# Mutational analysis of a minibinder against an archaeal SWIM-type domain-containing protein

The target was a SWIM-type domain-containing protein from a Nitrososphaerota archaeon.

Target sequence: MMDSREELASHFTHYSKYGNKFPKAIEAVLSGSVKKHTFSPSGRVVLTVVGRDGEEFIDPERPFCSCDNFFFKVLGGGAELCYHLLSYKIASESKRLDTVAFSDEEYASVLSAISRDVLTNMREQRR

Starting binder sequence: QSEYQYFRAFYFIYSLAAAAGDDISTEELVKLFEKYRDKVEEEAEEEEEDEEDIIEKVAQKAIDELLERWRERNR

Structure prediction before any mutation:
């Protein structure tokens, strides 16, 4: 049986151009770290990627990621994307998003928890 | 350097609002930040708080208000 890592890597070889971000993204996908939080009945979606240093908020449409690499390298120039955004691309295209369903009544508490983590990580990373 | 943290928090909240289906304008978001900066500085009074801690608190209060708006729309 082929390793799941090998299966994803061979299927997505066009993303290997992103260097060491590619194996990091594969690992995030395989570990279920790319989260799709759905809220009903509104249909709202919030996307996050869990990393070693905490959970990052992503919005692939803008694009946006709350991580240092996005802010300093992508917005600052020199990189097209961070590994969190790459992991979303792979997870979405391989149907491996870890979907967690909530009610709309839970929306505020879920976003509050996510935003607290993100803002705390941004402050600590600056030290 | 604090300008980078302000823009980073601002961009995060703007992106989060867009994901929530709230098309808050940049002008509205600036006013929201200014409102809560005044309040956070008033609460801090003469305490020696790091500017980054102030920015984090302002961002949290701005998010809390936006979350309340989004919760009210879902009732």
């Amino acid at each position: 049986m082929m390793d799941s890592r090998e299966e994803l890597a061979s299927h997505f070889t066009h993303y290997s151009k992103y260097g060491n971000k590619f194996p990091k993204a594969i690992e995030a996908v395989l570990s279920g770290s790319v989260k799709k939080h759905t809220f009903s009945p509104s249909g709202r979606v919030v996307l996050t990627v869990v990393g070693r240093d905490g959970e990052e908020f992503i919005d692939p449409e803008r694009p946006f990621c709350s991580c240092d690499n996005f802010f300093f390298k992508v917005l600052g120039g020199g990189a097209e994307l961070c590994y969190h955004l790459l992991s979303y691309k792979i997870a979405s295209e391989s149907k491996r998003l870890d979907t967690v369903a909530f009610s709309d009544e839970e929306y505020a508490s879920v976003l509050s928890a996510i935003s607290r983590d993100v803002l705390t990580n941004m402050r600590e990373q600056r030290r | 350097q604090s300008e980078y943290q302000y823009f980073r928090a601002f961009y995060f909240i703007y992106s989060l609002a867009a994901a929530a289906g709230d098309d808050i304008s940049t002008e509205e978001l600036v006013k929201l930040f200014e409102k809560y900066r005044d309040k956070v500085e008033e609460e801090a009074e003469e305490e020696e708080e790091d500017e980054e801690d102030i920015i984090e608190k302002v961002a949290q209060k701005a998010i809390d208000e936006l979350l309340e708006r989004w919760r009210e729309r879902n009732r």

All structures and outcomes were computed rather than measured, and real binding may differ.

## Helix ends and the arginine-rich edge

With A20L installed, the binder was predicted to be far superior to the starting design. In binder helix 1, Ala20 had touched target Tyr107, and leucine also reached Leu111, probably burying more nonpolar surface. Although some contacts elsewhere were lost, including the salt bridge from binder Arg8 to target Asp68, this mutant became the baseline.

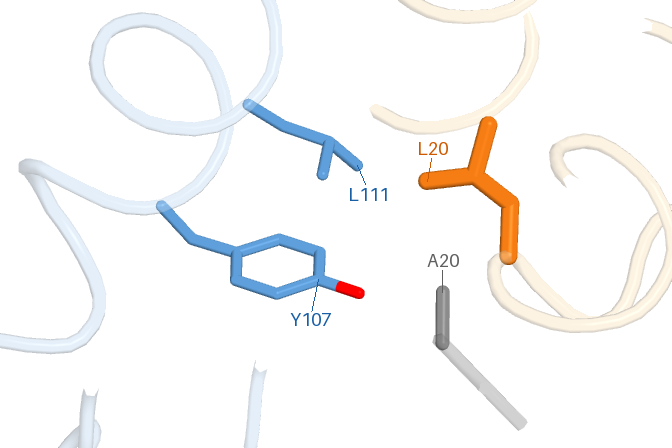
A20L beside target Tyr107 and Leu111, with the old side chain in gray, the new one in orange and target residues in blue. Throughout, dashed lines are the polar contacts of just the one model drawn; the text follows the consensus of the predictions, so the two can differ.

For the E52D mutant, expected binding was on par with the baseline's. The shorter acid in helix 3 lost contact with target Arg123 but preserved the salt bridge to Arg126, which may have sufficed. The mutation was not kept.

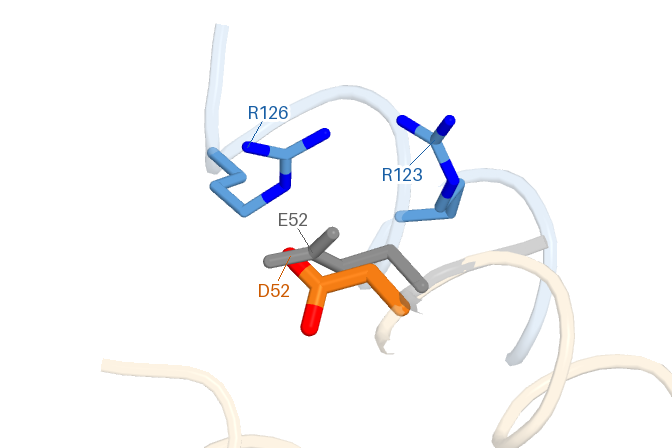
E52D with target Arg123 and Arg126.

When the binder carried D64E and W70F, its modelled affinity held steady, and neither was retained. In helix 3, Glu64 formed a hydrogen bond to target Ser112, which aspartate had only grazed. Binder Phe70 lost target Ala108 but still lay against Arg44 and Tyr107, suggesting that a smaller aromatic ring could serve.

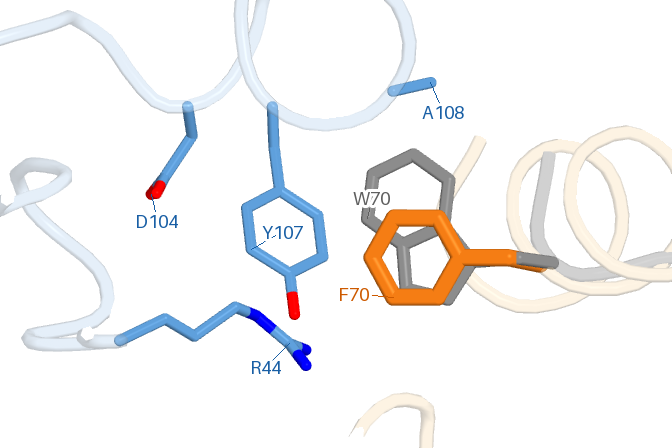
W70F with target Arg44, Asp104, Tyr107 and Ala108.

## Along the target's C-terminal helix

With Q5H and A59I in place, the binder fell far short of the baseline in the prediction. His5 in helix 1 traded a marginal contact with target Arg123 for Met122 and Arg126. In helix 3, Ile59 met target Leu119 as alanine had, but the hydrogen bond from binder Glu56 to target Thr120 disappeared. The branched side chain may have crowded a close approach between helices, although neither mutation was tested alone.

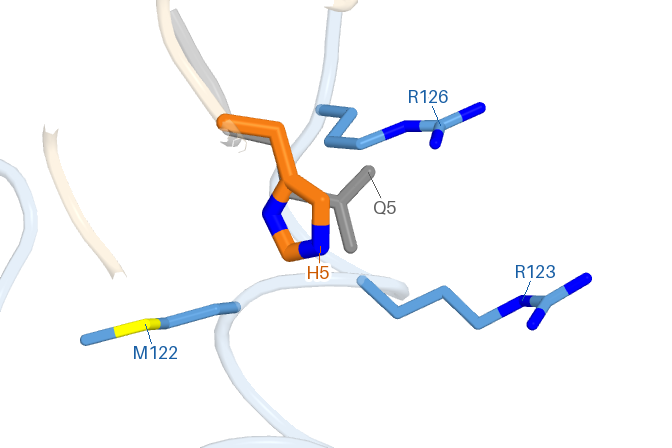
Q5H with target Met122, Arg123 and Arg126.

Installing Y4F and W70N gave a binder predicted to be inferior to the baseline. Binder position 4, in helix 1, stayed against target Phe72. Asn70 hydrogen-bonded to target Arg44 but gave up tryptophan's packing against Arg44, Tyr107 and Ala108. Given the earlier tolerance of phenylalanine there, loss of the ring was the likelier cause.

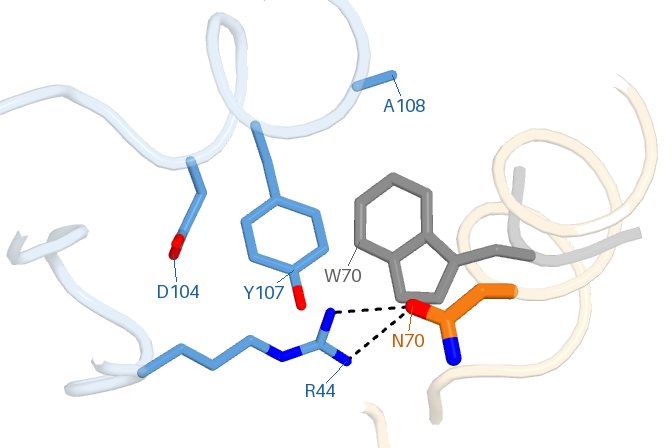
W70N with target Arg44, Asp104, Tyr107 and Ala108.

For the mutant combining E52W and A59M, binding was expected to be far weaker than the baseline's. Both new side chains reached target Met122, but position 52 forfeited its salt bridge to target Arg126. Binder Phe12 also lost target Leu119, and binder Glu56 again lost its bond to target Thr120. Crowding at position 59 would fit both mutants that enlarged it, though the missing charge could also have mattered.

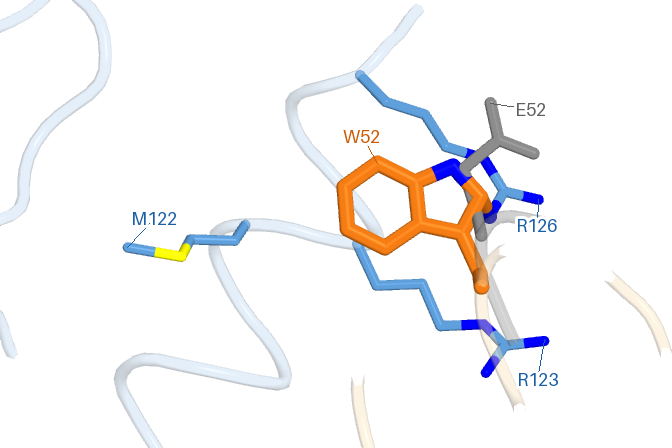
E52W with target Met122, Arg123 and Arg126.

## Helix 1 and the target's aromatic patch

When the binder bore Y11H, its computed affinity was essentially unchanged. Histidine kept tyrosine's contact with target Phe64 and lost Leu75, while binder Tyr4 gained target Phe71. The Leu75 contact therefore seemed dispensable or replaceable, and the baseline stood.

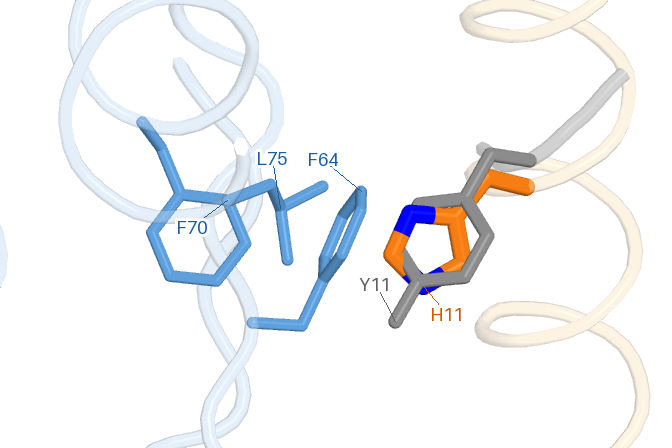
Y11H with target Phe64, Phe70 and Leu75.

With F12T in place, the binder matched the baseline in the prediction. Binder Phe12 had nestled among target Phe57, Phe64, Ser115, Val118, Leu119 and Met122, of which threonine retained only Phe64 and Met122. New contacts, including a hydrogen bond from binder Tyr4 to target Asp68, may have compensated, but they did not fully explain the tolerance. Phenylalanine was kept.

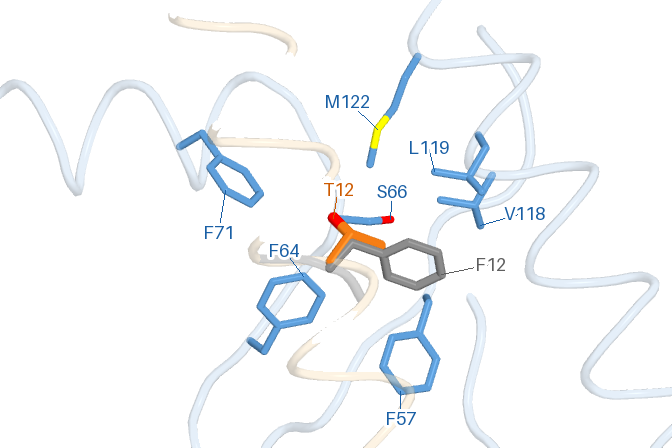
F12T amid target residues including Phe57, Phe64, Val118, Leu119 and Met122.

With Q5L and F7E installed, the binder was modelled as superior, and both mutations entered the baseline. Where glutamine had only brushed target Arg123, Leu5 rested against both Met122 and Arg123, plausibly suiting their long aliphatic portions. Glu7 maintained the contact with target Phe71, and binder Tyr11 shifted from target Phe64 to Phe71. The gain could not be assigned to either mutation alone.

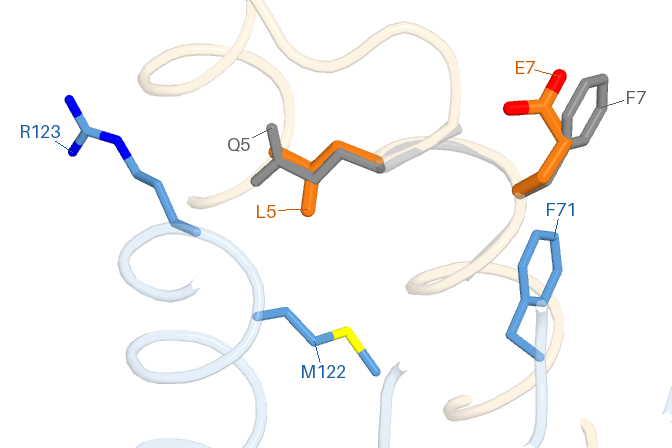
Q5L and F7E with target Phe71, Met122 and Arg123.

For the mutant carrying Q1D and F12E, expected binding was far weaker than the new baseline's. At the binder's N terminus, Asp1 lost only a glancing contact with target Arg126. Glu12 remained against target Phe64, Val118 and Met122 but lost Phe57, Ser115 and Leu119. Because threonine had been tolerated, burial of a charge in this nonpolar pocket was a more plausible explanation than lost packing alone.

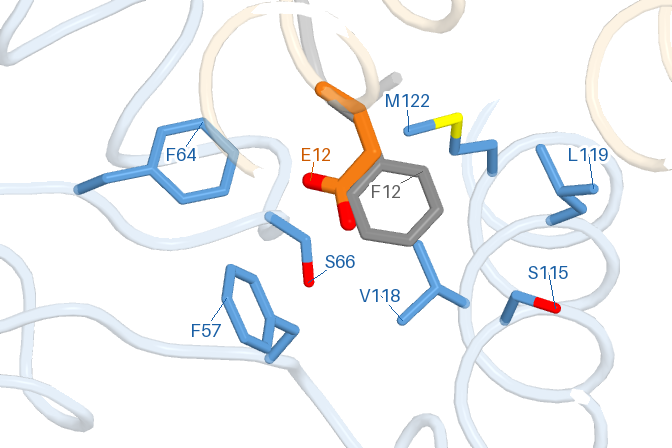
F12E amid target residues including Phe57, Phe64, Val118, Leu119 and Met122.

## The charged and aromatic rims

When E52D was introduced into this baseline, predicted affinity held steady. Asp52 still touched target Arg123 but lacked glutamate's salt bridges to Arg123 and Arg126, suggesting that these pairings contributed little here. Glutamate remained.

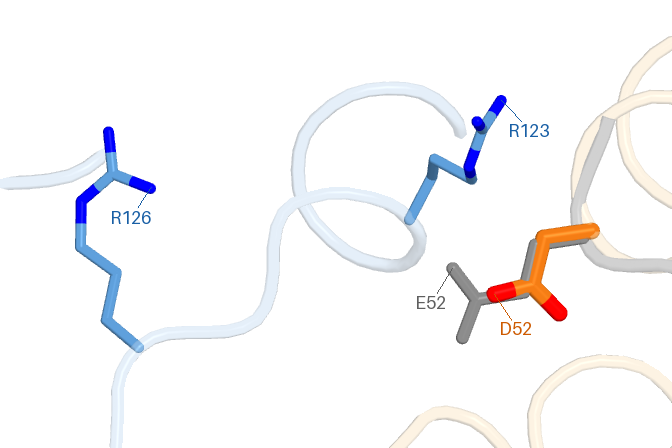
E52D beside target Arg123 and Arg126.

With Y4M and E7L in place, the modelled binder equalled the baseline, which was left unchanged. Met4 kept target Phe72 but lost Phe71, while Leu7 touched Phe71 as glutamate had. These target rings appeared to accept varied partners.

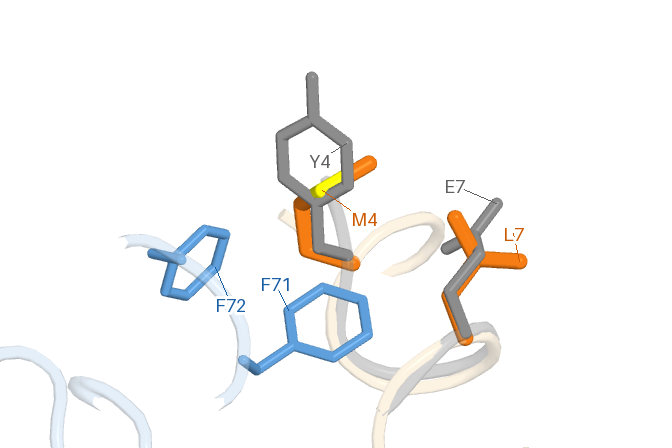
Y4M and E7L with target Phe71 and Phe72.

Installing Y11F and D53L yielded a binder predicted to be equivalent, and neither was adopted. Binder Phe11 met target Phe71 without the hydroxyl. In helix 3, Leu53 replaced a salt bridge to target Arg123 with a faint contact, perhaps tolerably because other binder acids lay nearby.

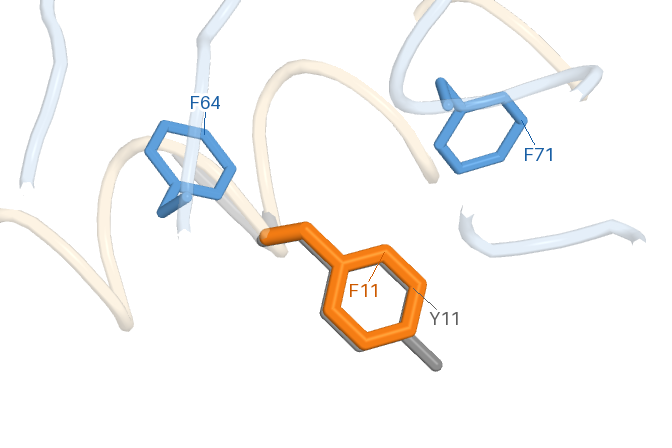
Y11F with target Phe64 and Phe71.

## The central face of helix 1

For the mutant with A9I and L16S, binding was expected to be far weaker than the baseline's. Ile9 settled against target Leu119, which alanine had scarcely reached, whereas Ser16 lost leucine's contact with target Leu111 and found no stable partner. Removing that hydrophobic contact was a plausible cause, but a poor fit of the branched isoleucine could not be excluded.

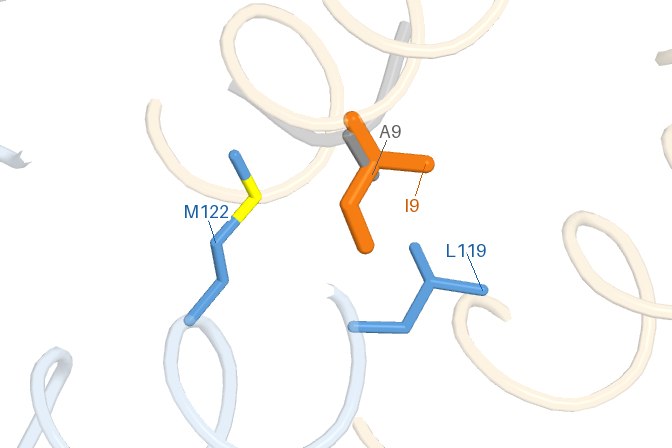
A9I with target Leu119 and Met122.

When the binder carried R8L and N74Y, its computed affinity fell. Leu8 retained target Phe71 and Met122 but lost Asp68, Phe72 and arginine's hydrogen bonds to the Ser66 backbone and Gln125. At the end of helix 3, Tyr74 merely skimmed target Arg44, to which asparagine had hydrogen-bonded. Either mutation could have been responsible.

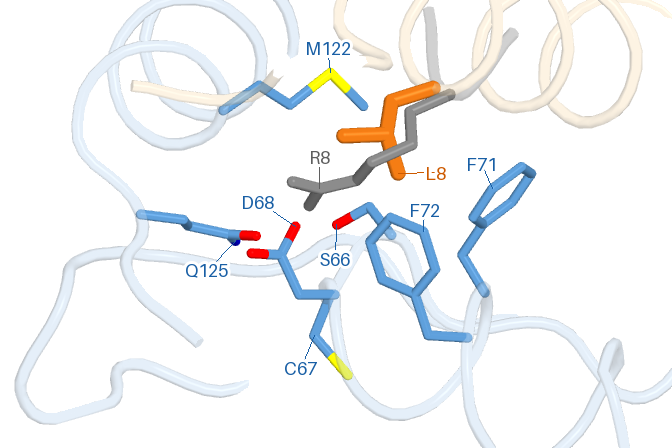
R8L with target residues including Ser66, Asp68, Phe71, Met122 and Gln125.

With E7R and R8M in place, the binder was predicted to match the baseline, and neither was kept. Position 7 stayed against target Phe71 despite the charge reversal. Met8 lost the same hydrogen bonds as leucine but retained target Asp68 alongside Phe71 and Met122. Those bonds thus seemed inessential, pointing to leucine's shape or to N74Y in the preceding mutant.

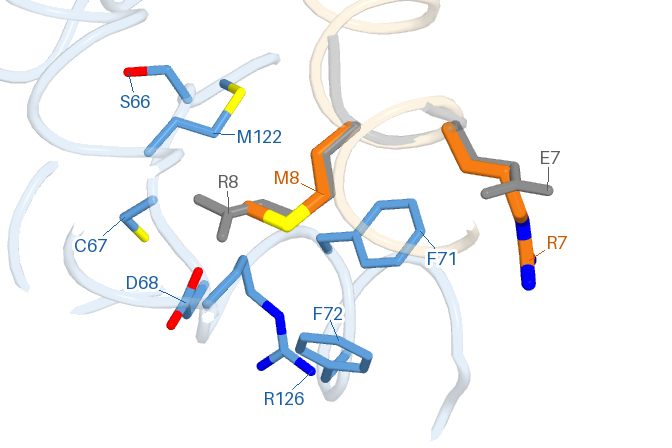
E7R and R8M with target residues including Ser66, Asp68, Phe71, Phe72 and Met122.

With A9M and S15A installed, the binder was predicted to be superior, and both were carried forward. Met9 turned alanine's marginal approach to target Leu119 and Met122 into full contact, while Ala15 met target Phe64 as serine had. A flexible nonpolar side chain may have filled a gap, and alanine may have stabilized the helix, but their effects were not separated.

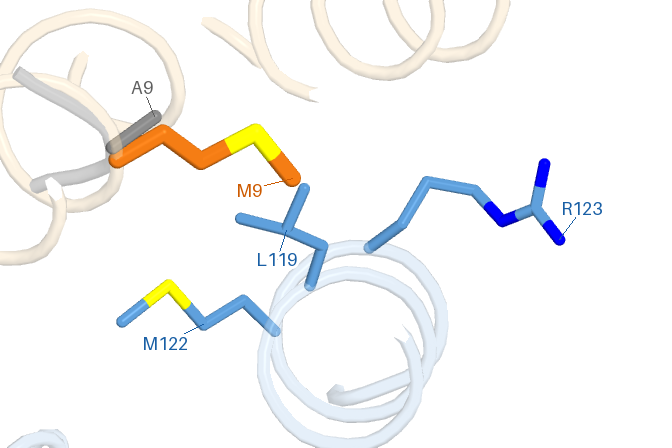
A9M with target Leu119, Met122 and Arg123.

For the mutant bearing E7M and A18P, expected binding was level with the updated baseline's, and neither was retained. Met7 kept target Phe71, while Pro18 loosened alanine's contact with target Arg62. Nearby, binder Leu16 moved from target Leu111 to Phe57, and binder Leu20 lost target Tyr107. Proline usually disrupts helices but may have been accommodated near the end of this one.

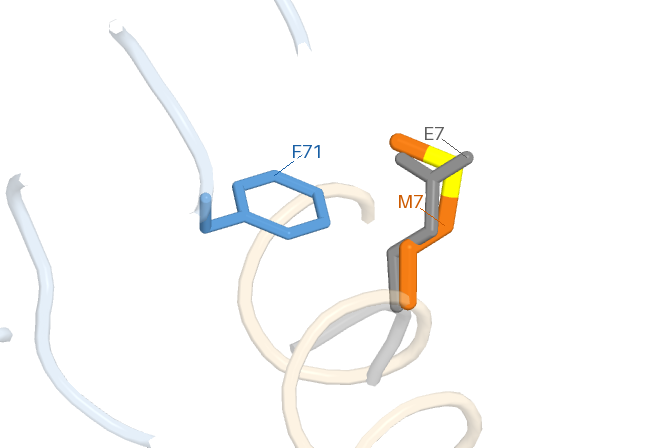
E7M with target Phe71.

## The interface as a whole

The best design combined Q5L, F7E, A9M, S15A and A20L. It was predicted to be far better than the starting binder, with a confidently modelled interface.

Final binder sequence: QSEYLYERMFYFIYALAAALGDDISTEELVKLFEKYRDKVEEEAEEEEEDEEDIIEKVAQKAIDELLERWRERNR

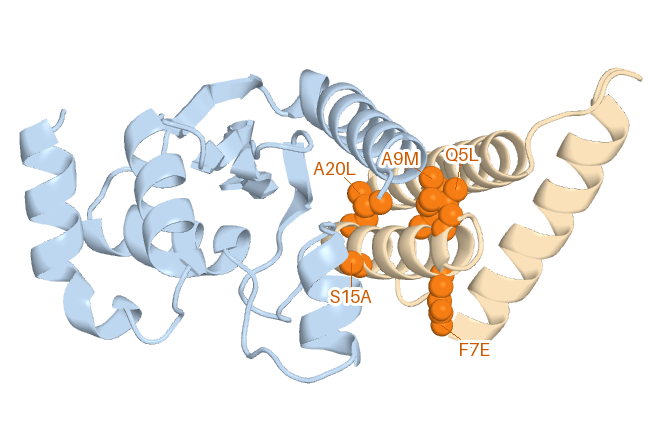
The final complex, with the target in pale blue, the binder in pale orange and side chains that differ from the start as orange spheres.

The predictions favored nonpolar coverage of the target helix running from Tyr107 to Arg123. The clearest evidence was for leucine at binder position 20, against target Tyr107 and Leu111. Binder Leu5 and Met9, both near target Met122, were favored together with Glu7 and Ala15, respectively. Paired mutations also supported keeping binder Leu16, a small residue at 59, an aromatic ring at 70 and an uncharged residue at 12, where phenylalanine made broad contacts.

Around this core, the favored designs retained hydrogen bonds from binder Glu56 to target Thr120 and from binder Asn74 to target Arg44. Binder position 8 accepted arginine or methionine, and positions 4, 7, 11 and 53 tolerated change, as did 52 when it stayed acidic. The predictions argued against bulk at 59, an acid at 12, small polar residues at 16 or 70, and R8L combined with N74Y, although each of these cautions was inferred from double mutants.